# Shaping a nanobody against a bacterial homeodomain-like protein

A proline set within a helix is the most distinctive residue of this site on a bacterial homeodomain-like domain-containing protein. Around it lie alanines, aromatic rings and charged side chains. All structures and binding effects described here are inferred by computation, not observed.

Target: MTATLANPETAPPDKWVDHIAVERILLGRDPVGRPLTPAERAAAFPQLVDAGHTSTEICARLGISGSVYARMKRAYLAERDGETEQ

Starting nanobody: EVQLVESGGGLVQPGGSLRLSCAASGRPISKYSTAWFRQAPGQEREFVAGILWFGGVELYADSVRGRFTNSRDNSKNTLYLQMNSLRAEDTAVYYCAAGRRSFFSFGYSASEFDYWGQGTLVTVSS

Structure prediction before any mutation:
Amino acid sequence: MTATLANPETAPPDKWVDHIAVERILLGRDPVGRPLTPAERAAAFPQLVDAGHTSTEICARLGISGSVYARMKRAYLAERDGETEQ
Amino acid sequence: EVQLVESGGGLVQPGGSLRLSCAASGRPISKYSTAWFRQAPGQEREFVAGILWFGGVELYADSVRGRFTNSRDNSKNTLYLQMNSLRAEDTAVYYCAAGRRSFFSFGYSASEFDYWGQGTLVTVSS
């Protein structure tokens, strides 16, 4: 008789990106009350680096370890500086 | 300069599937953030799906999440949009777009993309 809500409200998958969550992190605001997904972390990472934030601040905002930061930074530099022109 | 050409549009029934392609030339598409936009008659272009230049992060509008999958094949320099469970409201001209910057700061704005295809029409009708 009553319409049923169809959408599950489960934790987001690793590839899920909530635009609002990323925007909040970039502005230095509170996250959305959950850990960021790996995809959300990757979406925010280049802008945080380009804005000149320290590795400590980036790790804190993204909820990542120093070793994860180092891997992401290496990947970021390789993708930014690699085959950019042909 | 990168040049983009969409293909794969057509007429499909509700619940059906369609796969769009966007062939890129000129430069490797892997160096760009890329996106699919769509525009229905009388409406603004709206973001559908995208892939960021860094980390291959896939983005989806809420209206298509779970139904559409976008992907990139760097060896063929081609973007794809797999559209499943199509609905009448998905009827639109679909465009692929490329830009060098992240588009998060501007809410998936079309203004963040420098290169555009000519569009391919998708009609979902019974």

Residues are numbered sequentially along each chain, not by an antibody scheme. Mutations are always in the binder, and each mutant is compared with the working design, the best so far, which is initially the starting nanobody.

## 1. L52H+F54W

In CDR2, L52 rests on target A43, while F54 nestles among target A42, F45, P46, A75, Y76 and E79. The mutations are predicted to impair binding severely, and no reliable pose emerges. A polar histidine may suit the alanine poorly, or tryptophan may overfill the largely nonpolar pocket.

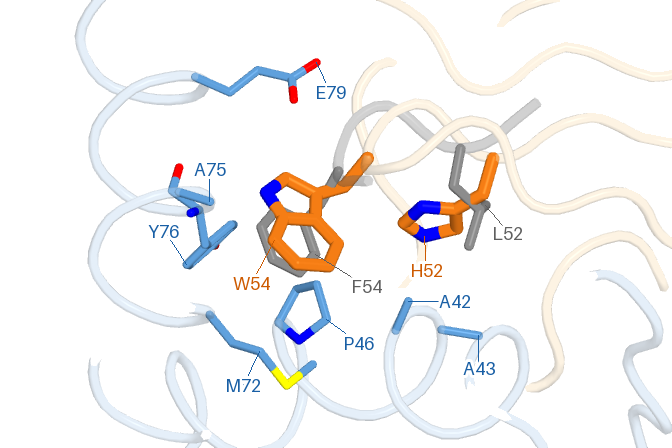
F54W and L52H near target A43, P46 and Y76, with old side chains gray, new ones orange and target residues blue. Only one of the repeated predictions is pictured each time, with dashes for its possible hydrogen bonds; the text goes by what most predictions agree on, which may be fewer bonds.

## 2. R100Y+F104Y

In CDR3, R100 has no lasting target contact, and F104 lies against target V22 and A43. Predicted binding is far weaker, with no dependable placement. Burying a hydroxyl against these nonpolar residues could be costly, though R100Y might instead disturb the loop.

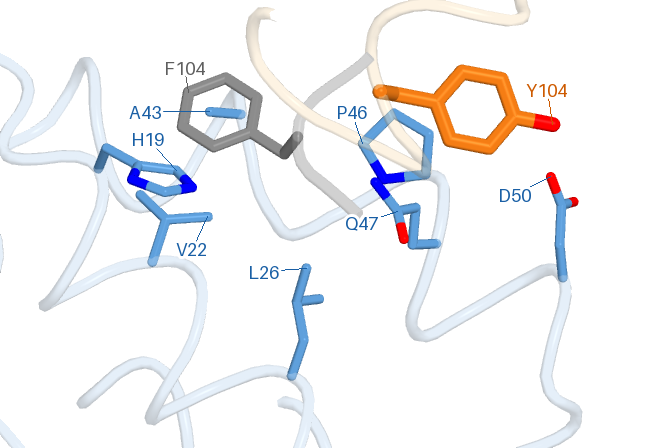
F104Y overlaid on the working design's pose, near target V22, L26 and A43.

## 3. K31W+S105F

K31 in CDR1 leans on target T84, and S105 in CDR3 grazes target Q47. This mutant is expected to be a much weaker binder, and its position is uncertain. Both mutations put bulky rings in polar surroundings, which may not accommodate them.

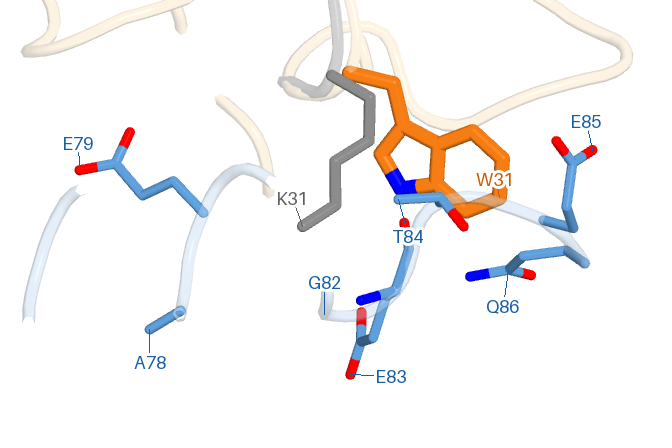
K31W overlaid on the working design's pose, near target E79, E83 and T84.

## 4. F54H+F104L

F54 occupies the pocket by target P46, and F104 covers target V22 and A43. Replacing both is predicted to destabilize the complex greatly, leaving no convincing pose. Histidine is more polar than phenylalanine and leucine is smaller, so either could weaken hydrophobic packing.

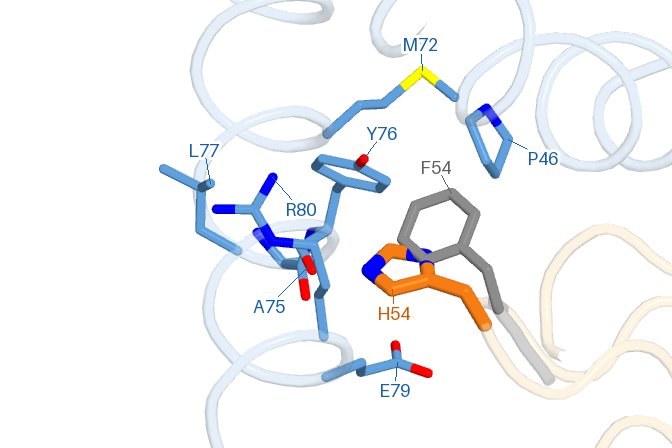
F54H overlaid on the working design's pose, near target P46, A75 and Y76.

## 5. K31G+F54Y

These mutations remove the side chain touching target T84 and add a hydroxyl to the ring beside target P46. The mutant is far inferior by the score and cannot be placed reliably. The pocket may lack room for the hydroxyl, or glycine may loosen CDR1.

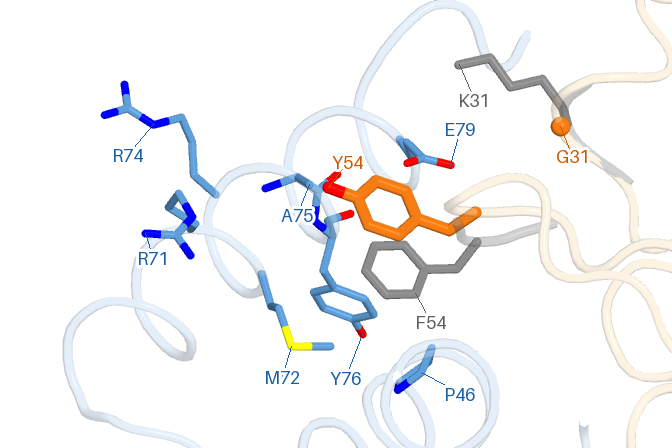
F54Y and K31G overlaid on the working design's pose, with target P46, Y76 and E79.

## 6. F54Y+L59R+F104L

Besides the two phenylalanines, this mutant alters L59, which sits against target V17. Predicted binding is much weaker, and the pose is unresolved. Three hydrophobic positions change together, so the loss cannot be assigned to any one.

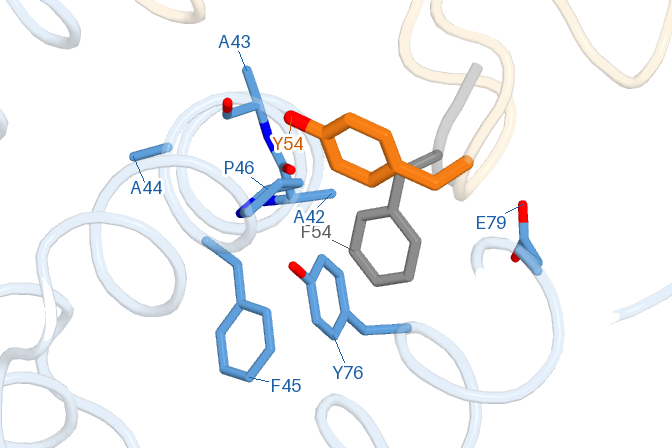
F54Y overlaid on the working design's pose, near target A42, F45 and P46.

## 7. P28E+K31V+F54L

P28 makes no persistent contact, K31 meets target T84, and F54 fills the pocket. The combination is predicted to impair binding heavily and yields no trustworthy pose. Leucine retains nonpolar character but may not substitute for a flat ring; losing the proline could also reshape CDR1.

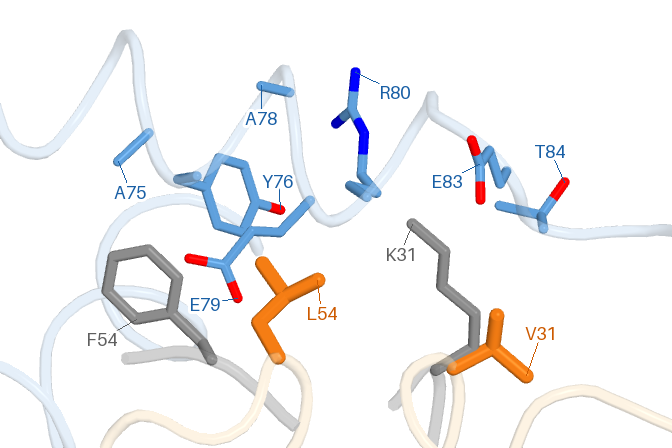
F54L and K31V overlaid on the working design's pose, with target Y76, E79 and T84.

## 8. R27G+G55M

R27 in CDR1 has no stable contact, while the backbone of G55 in CDR2 hydrogen-bonds to target E79. The mutant is expected to be a stronger binder and becomes the working design.

M55 now packs against target A42, and framework R65 gains a hydrogen bond to the backbone of target V17. G27 stays off the interface. Methionine plausibly helps by covering a small nonpolar residue, although its effect is not separated from that of R27G.

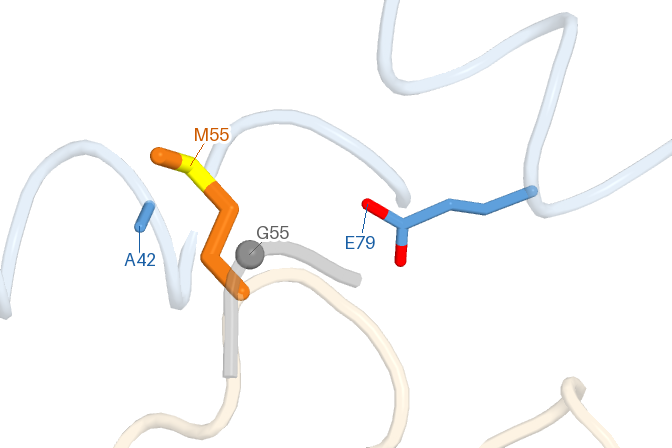
G55M with target A42 and E79.

## 9. F54Y+F104H

In the new working design, F54 retains its pocket, but F104 only brushes target Q47. The pair is predicted to destabilize the complex sharply, and no secure pose is found. Both rings become more polar, which may make them harder to bury.

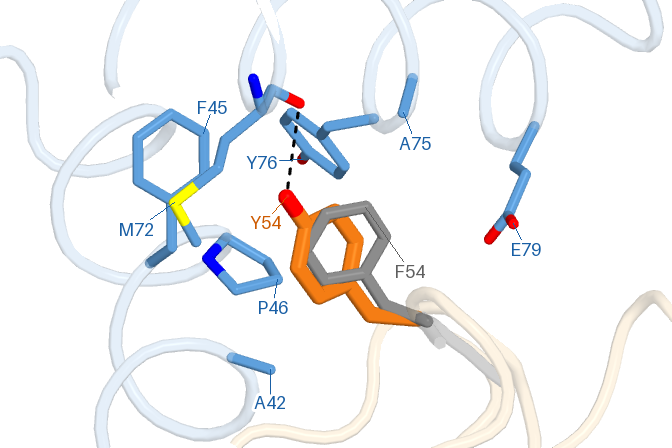
F54Y among target F45, P46, A75 and Y76.

## 10. F103L+S105Y

F103 lightly touches target Q47, and S105 skims target E23 and Q47. Predicted binding is weaker.

L103 keeps the faint contact. Y105 packs against target H19 and V22 and hydrogen-bonds to the H19 backbone, while binder F106 reaches target L26. The pose also shifts, so these new contacts may come at the expense of the overall fit.

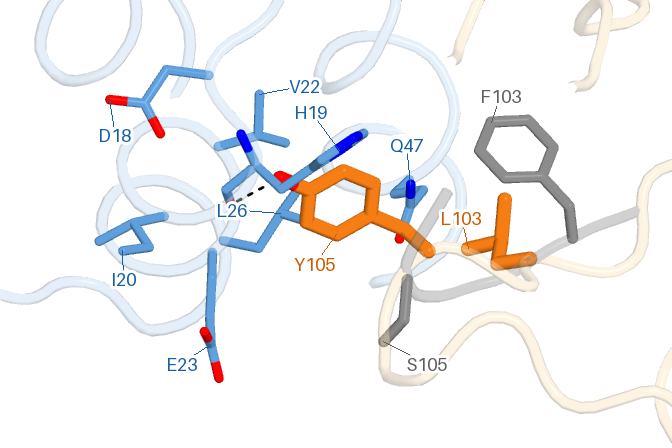
S105Y and F103L near target H19, V22 and Q47.

## 11. W53I+E58Q

In CDR2, W53 spreads across target P46, Y76, E79 and R80, whereas E58 scarcely meets target V17. By the score, this mutant is greatly inferior, and it lacks a credible pose. Isoleucine probably cannot span the surface that tryptophan covers, though the lost charge at 58 may also matter.

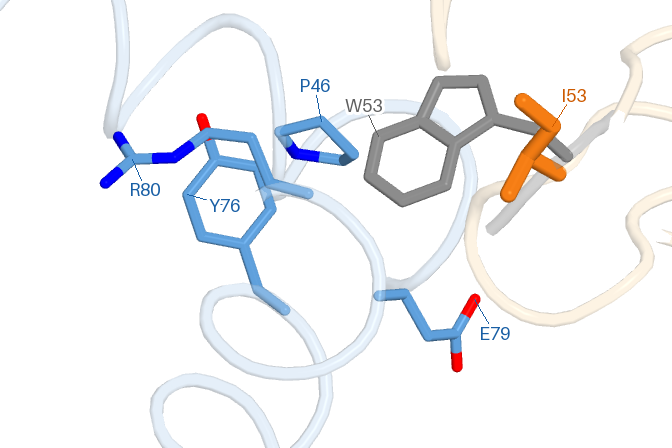
W53I overlaid on the working design's pose, with target P46, Y76, E79 and R80.

## 12. F54N+F103V+F104E

F54 sits in its pocket, while F103 and F104 both graze target Q47. A far weaker binder is expected, with no settled orientation. Asparagine would leave the pocket underfilled and place an amide against nonpolar walls, and the CDR3 changes may add to the loss.

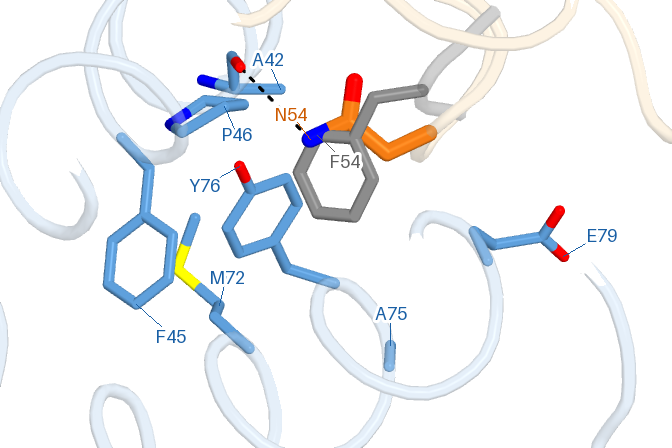
F54N among target F45, P46 and Y76.

## 13. M55F+R101G

M55 contacts target A42, and R101 in CDR3 lies along target R80. These mutations are predicted to impair binding drastically, and the pose is undetermined. A rigid ring may not fit where flexible methionine does, or glycine may make CDR3 too mobile.

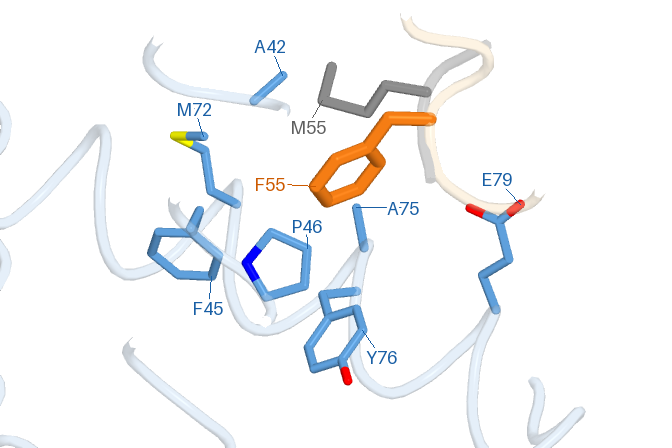
M55F near target A42, P46 and E79.

## 14. S33D+G99T

Neither S33 in CDR1 nor G99 in CDR3 steadily touches the target. The pair is predicted to stabilize the complex, so both mutations enter the working design.

The new residues also stay clear of the target. Elsewhere, K31 gains a hydrogen bond to the backbone of target E79, and R101 loses its packing on target R80. An indirect effect on loop shape is plausible, but the contacts do not establish it.

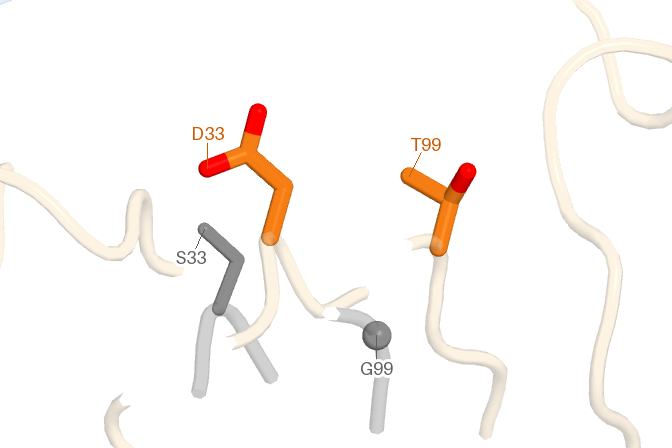
S33D and G99T, with no target residue close enough to be drawn.

## 15. L52I+F54Y

L52 covers target A43, next to F54 in the pocket. Although both substitutions are conservative, predicted binding is far weaker and no reliable pose remains. Tyrosine at 54 has now accompanied large losses with four different sets of mutations. That implicates its hydroxyl, although it is never tested alone.

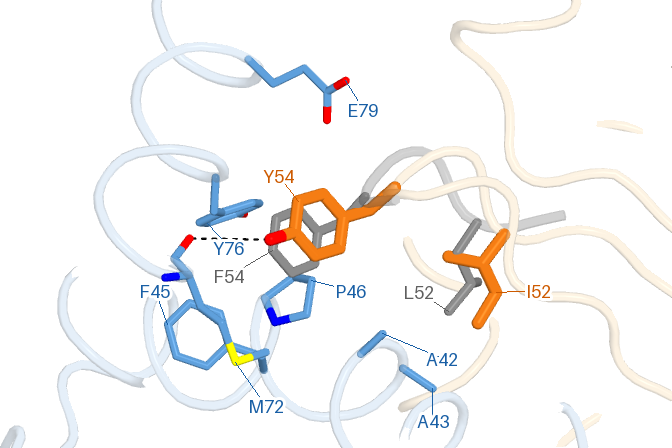
F54Y and L52I near target A43, P46 and Y76.

## 16. S102G+F103L+G107L

In CDR3, S102 brushes target Q47 and D50, F103 brushes Q47, and G107 has no regular contact. The mutant is superior by the score and takes over as the working design.

G102 and L107 make no steady contacts, and L103 still only grazes target Q47. However, E58 gains a salt bridge with target K15, and S105 packs against target E23. The mutations may help by repositioning their neighbors. F103L also appears in the inferior mutant 10, so its value cannot be judged apart from its partners.

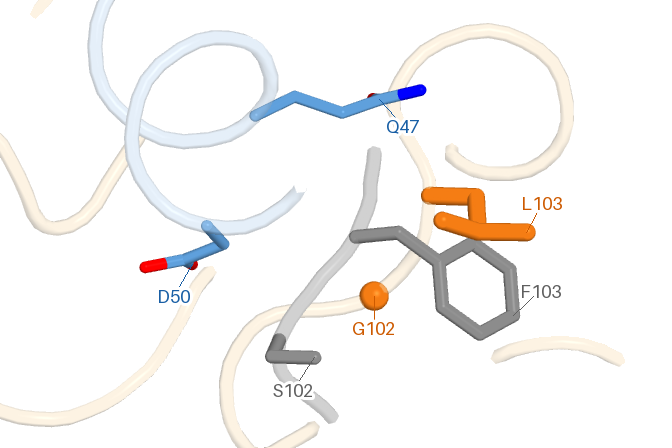
F103L and S102G near target Q47 and D50.

## 17. K31I+V57I+Y108K

K31 now hydrogen-bonds to the backbone of target E79, R80 and G82. V57 rests on target A39 and A42, and Y108 on target H19. This mutant is expected to be a weaker binder.

I57 and K108 keep their predecessors' partners, but I31 merely packs against target E83, and the salt bridge from E58 to target K15 disappears. Lysine's amino group can bond to carbonyls at a helix end, and isoleucine cannot, which probably contributes to the loss.

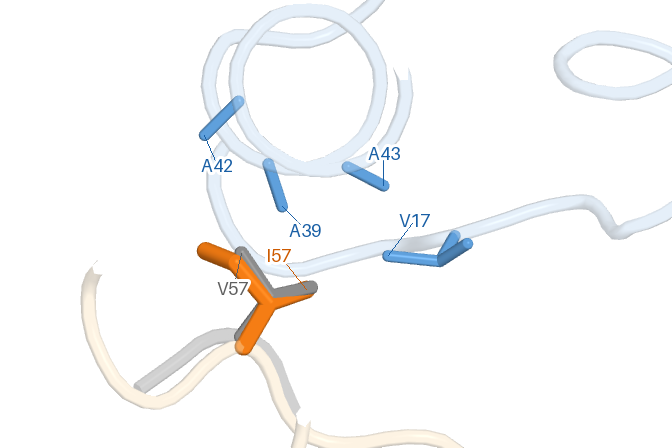
V57I near target A39, A42 and A43.

## 18. L103P+F104I+S105N

L103 skims target Q47, and S105 hydrogen-bonds to target E23. In this working design, F104 packs among target H19, V22, E23, L26 and A43, and its backbone hydrogen-bonds to target Q47. The mutations are predicted to destabilize the complex greatly.

P103 and I104 both make backbone hydrogen bonds to target Q47, but the ring's broad packing is gone. N105 only grazes target E23 and L26, and E58 loses its salt bridge. Backbone bonding apparently cannot make up for these losses.

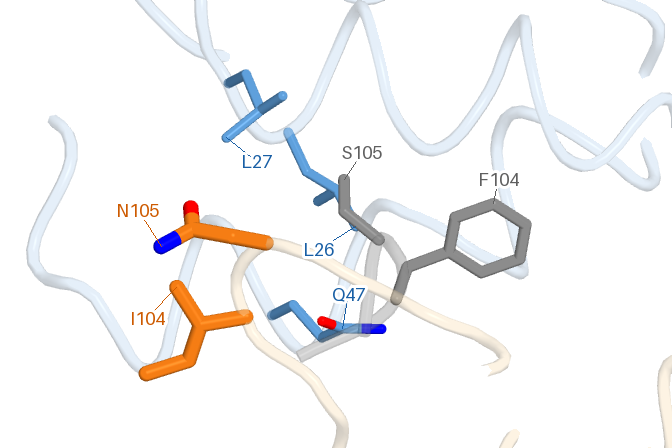
F104I and S105N near target L26, L27 and Q47, with the earlier binder overlaid on the new pose.

## What the target wants from a binder

The best design overall is mutant 16, which carries R27G+S33D+G55M+G99T+S102G+F103L+G107L. Its predicted binding is far stronger than that of the starting nanobody, and its interface is modelled with confidence.

Final nanobody: EVQLVESGGGLVQPGGSLRLSCAASGGPISKYDTAWFRQAPGQEREFVAGILWFMGVELYADSVRGRFTNSRDNSKNTLYLQMNSLRAEDTAVYYCAATRRGLFSFLYSASEFDYWGQGTLVTVSS

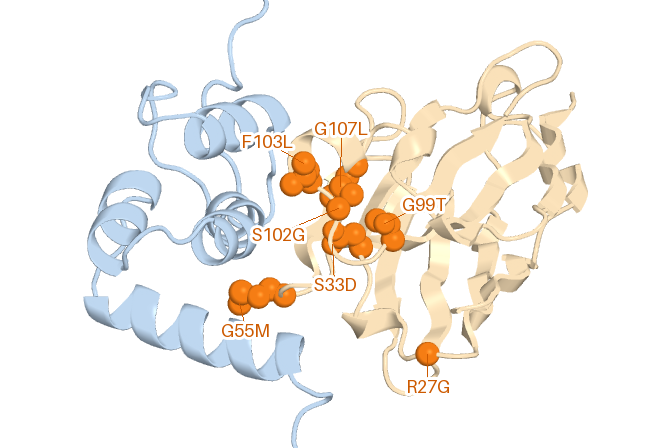
The final complex, with the target pale blue, the binder pale orange and side chains that differ from the start as orange spheres.

The predictions favor three aromatic anchors on the binder: W53 across target P46, Y76, E79 and R80; F54 in the pocket lined by target A42, F45, P46, A75 and Y76; and F104 on the patch around target V22, L26 and A43. Every mutant that replaces one fares far worse, although each carries other mutations too.

Around these anchors, the favored design places aliphatic L52, M55, V57 and L59 over the target's alanines and V17, with Y108 on target H19 and R65 on target W16. Polar groups secure the edges: K31 bonds to the backbone at target E79, R80 and G82, E58 pairs with target K15, and small S105 bonds to target E23.

The predictions argue against resizing the anchors or making them more polar, even by a hydroxyl. They also disfavor mutants with bulky rings at 55 or 105, or without lysine at 31. They favor keeping these contacts while varying loop positions that touch the target little or not at all.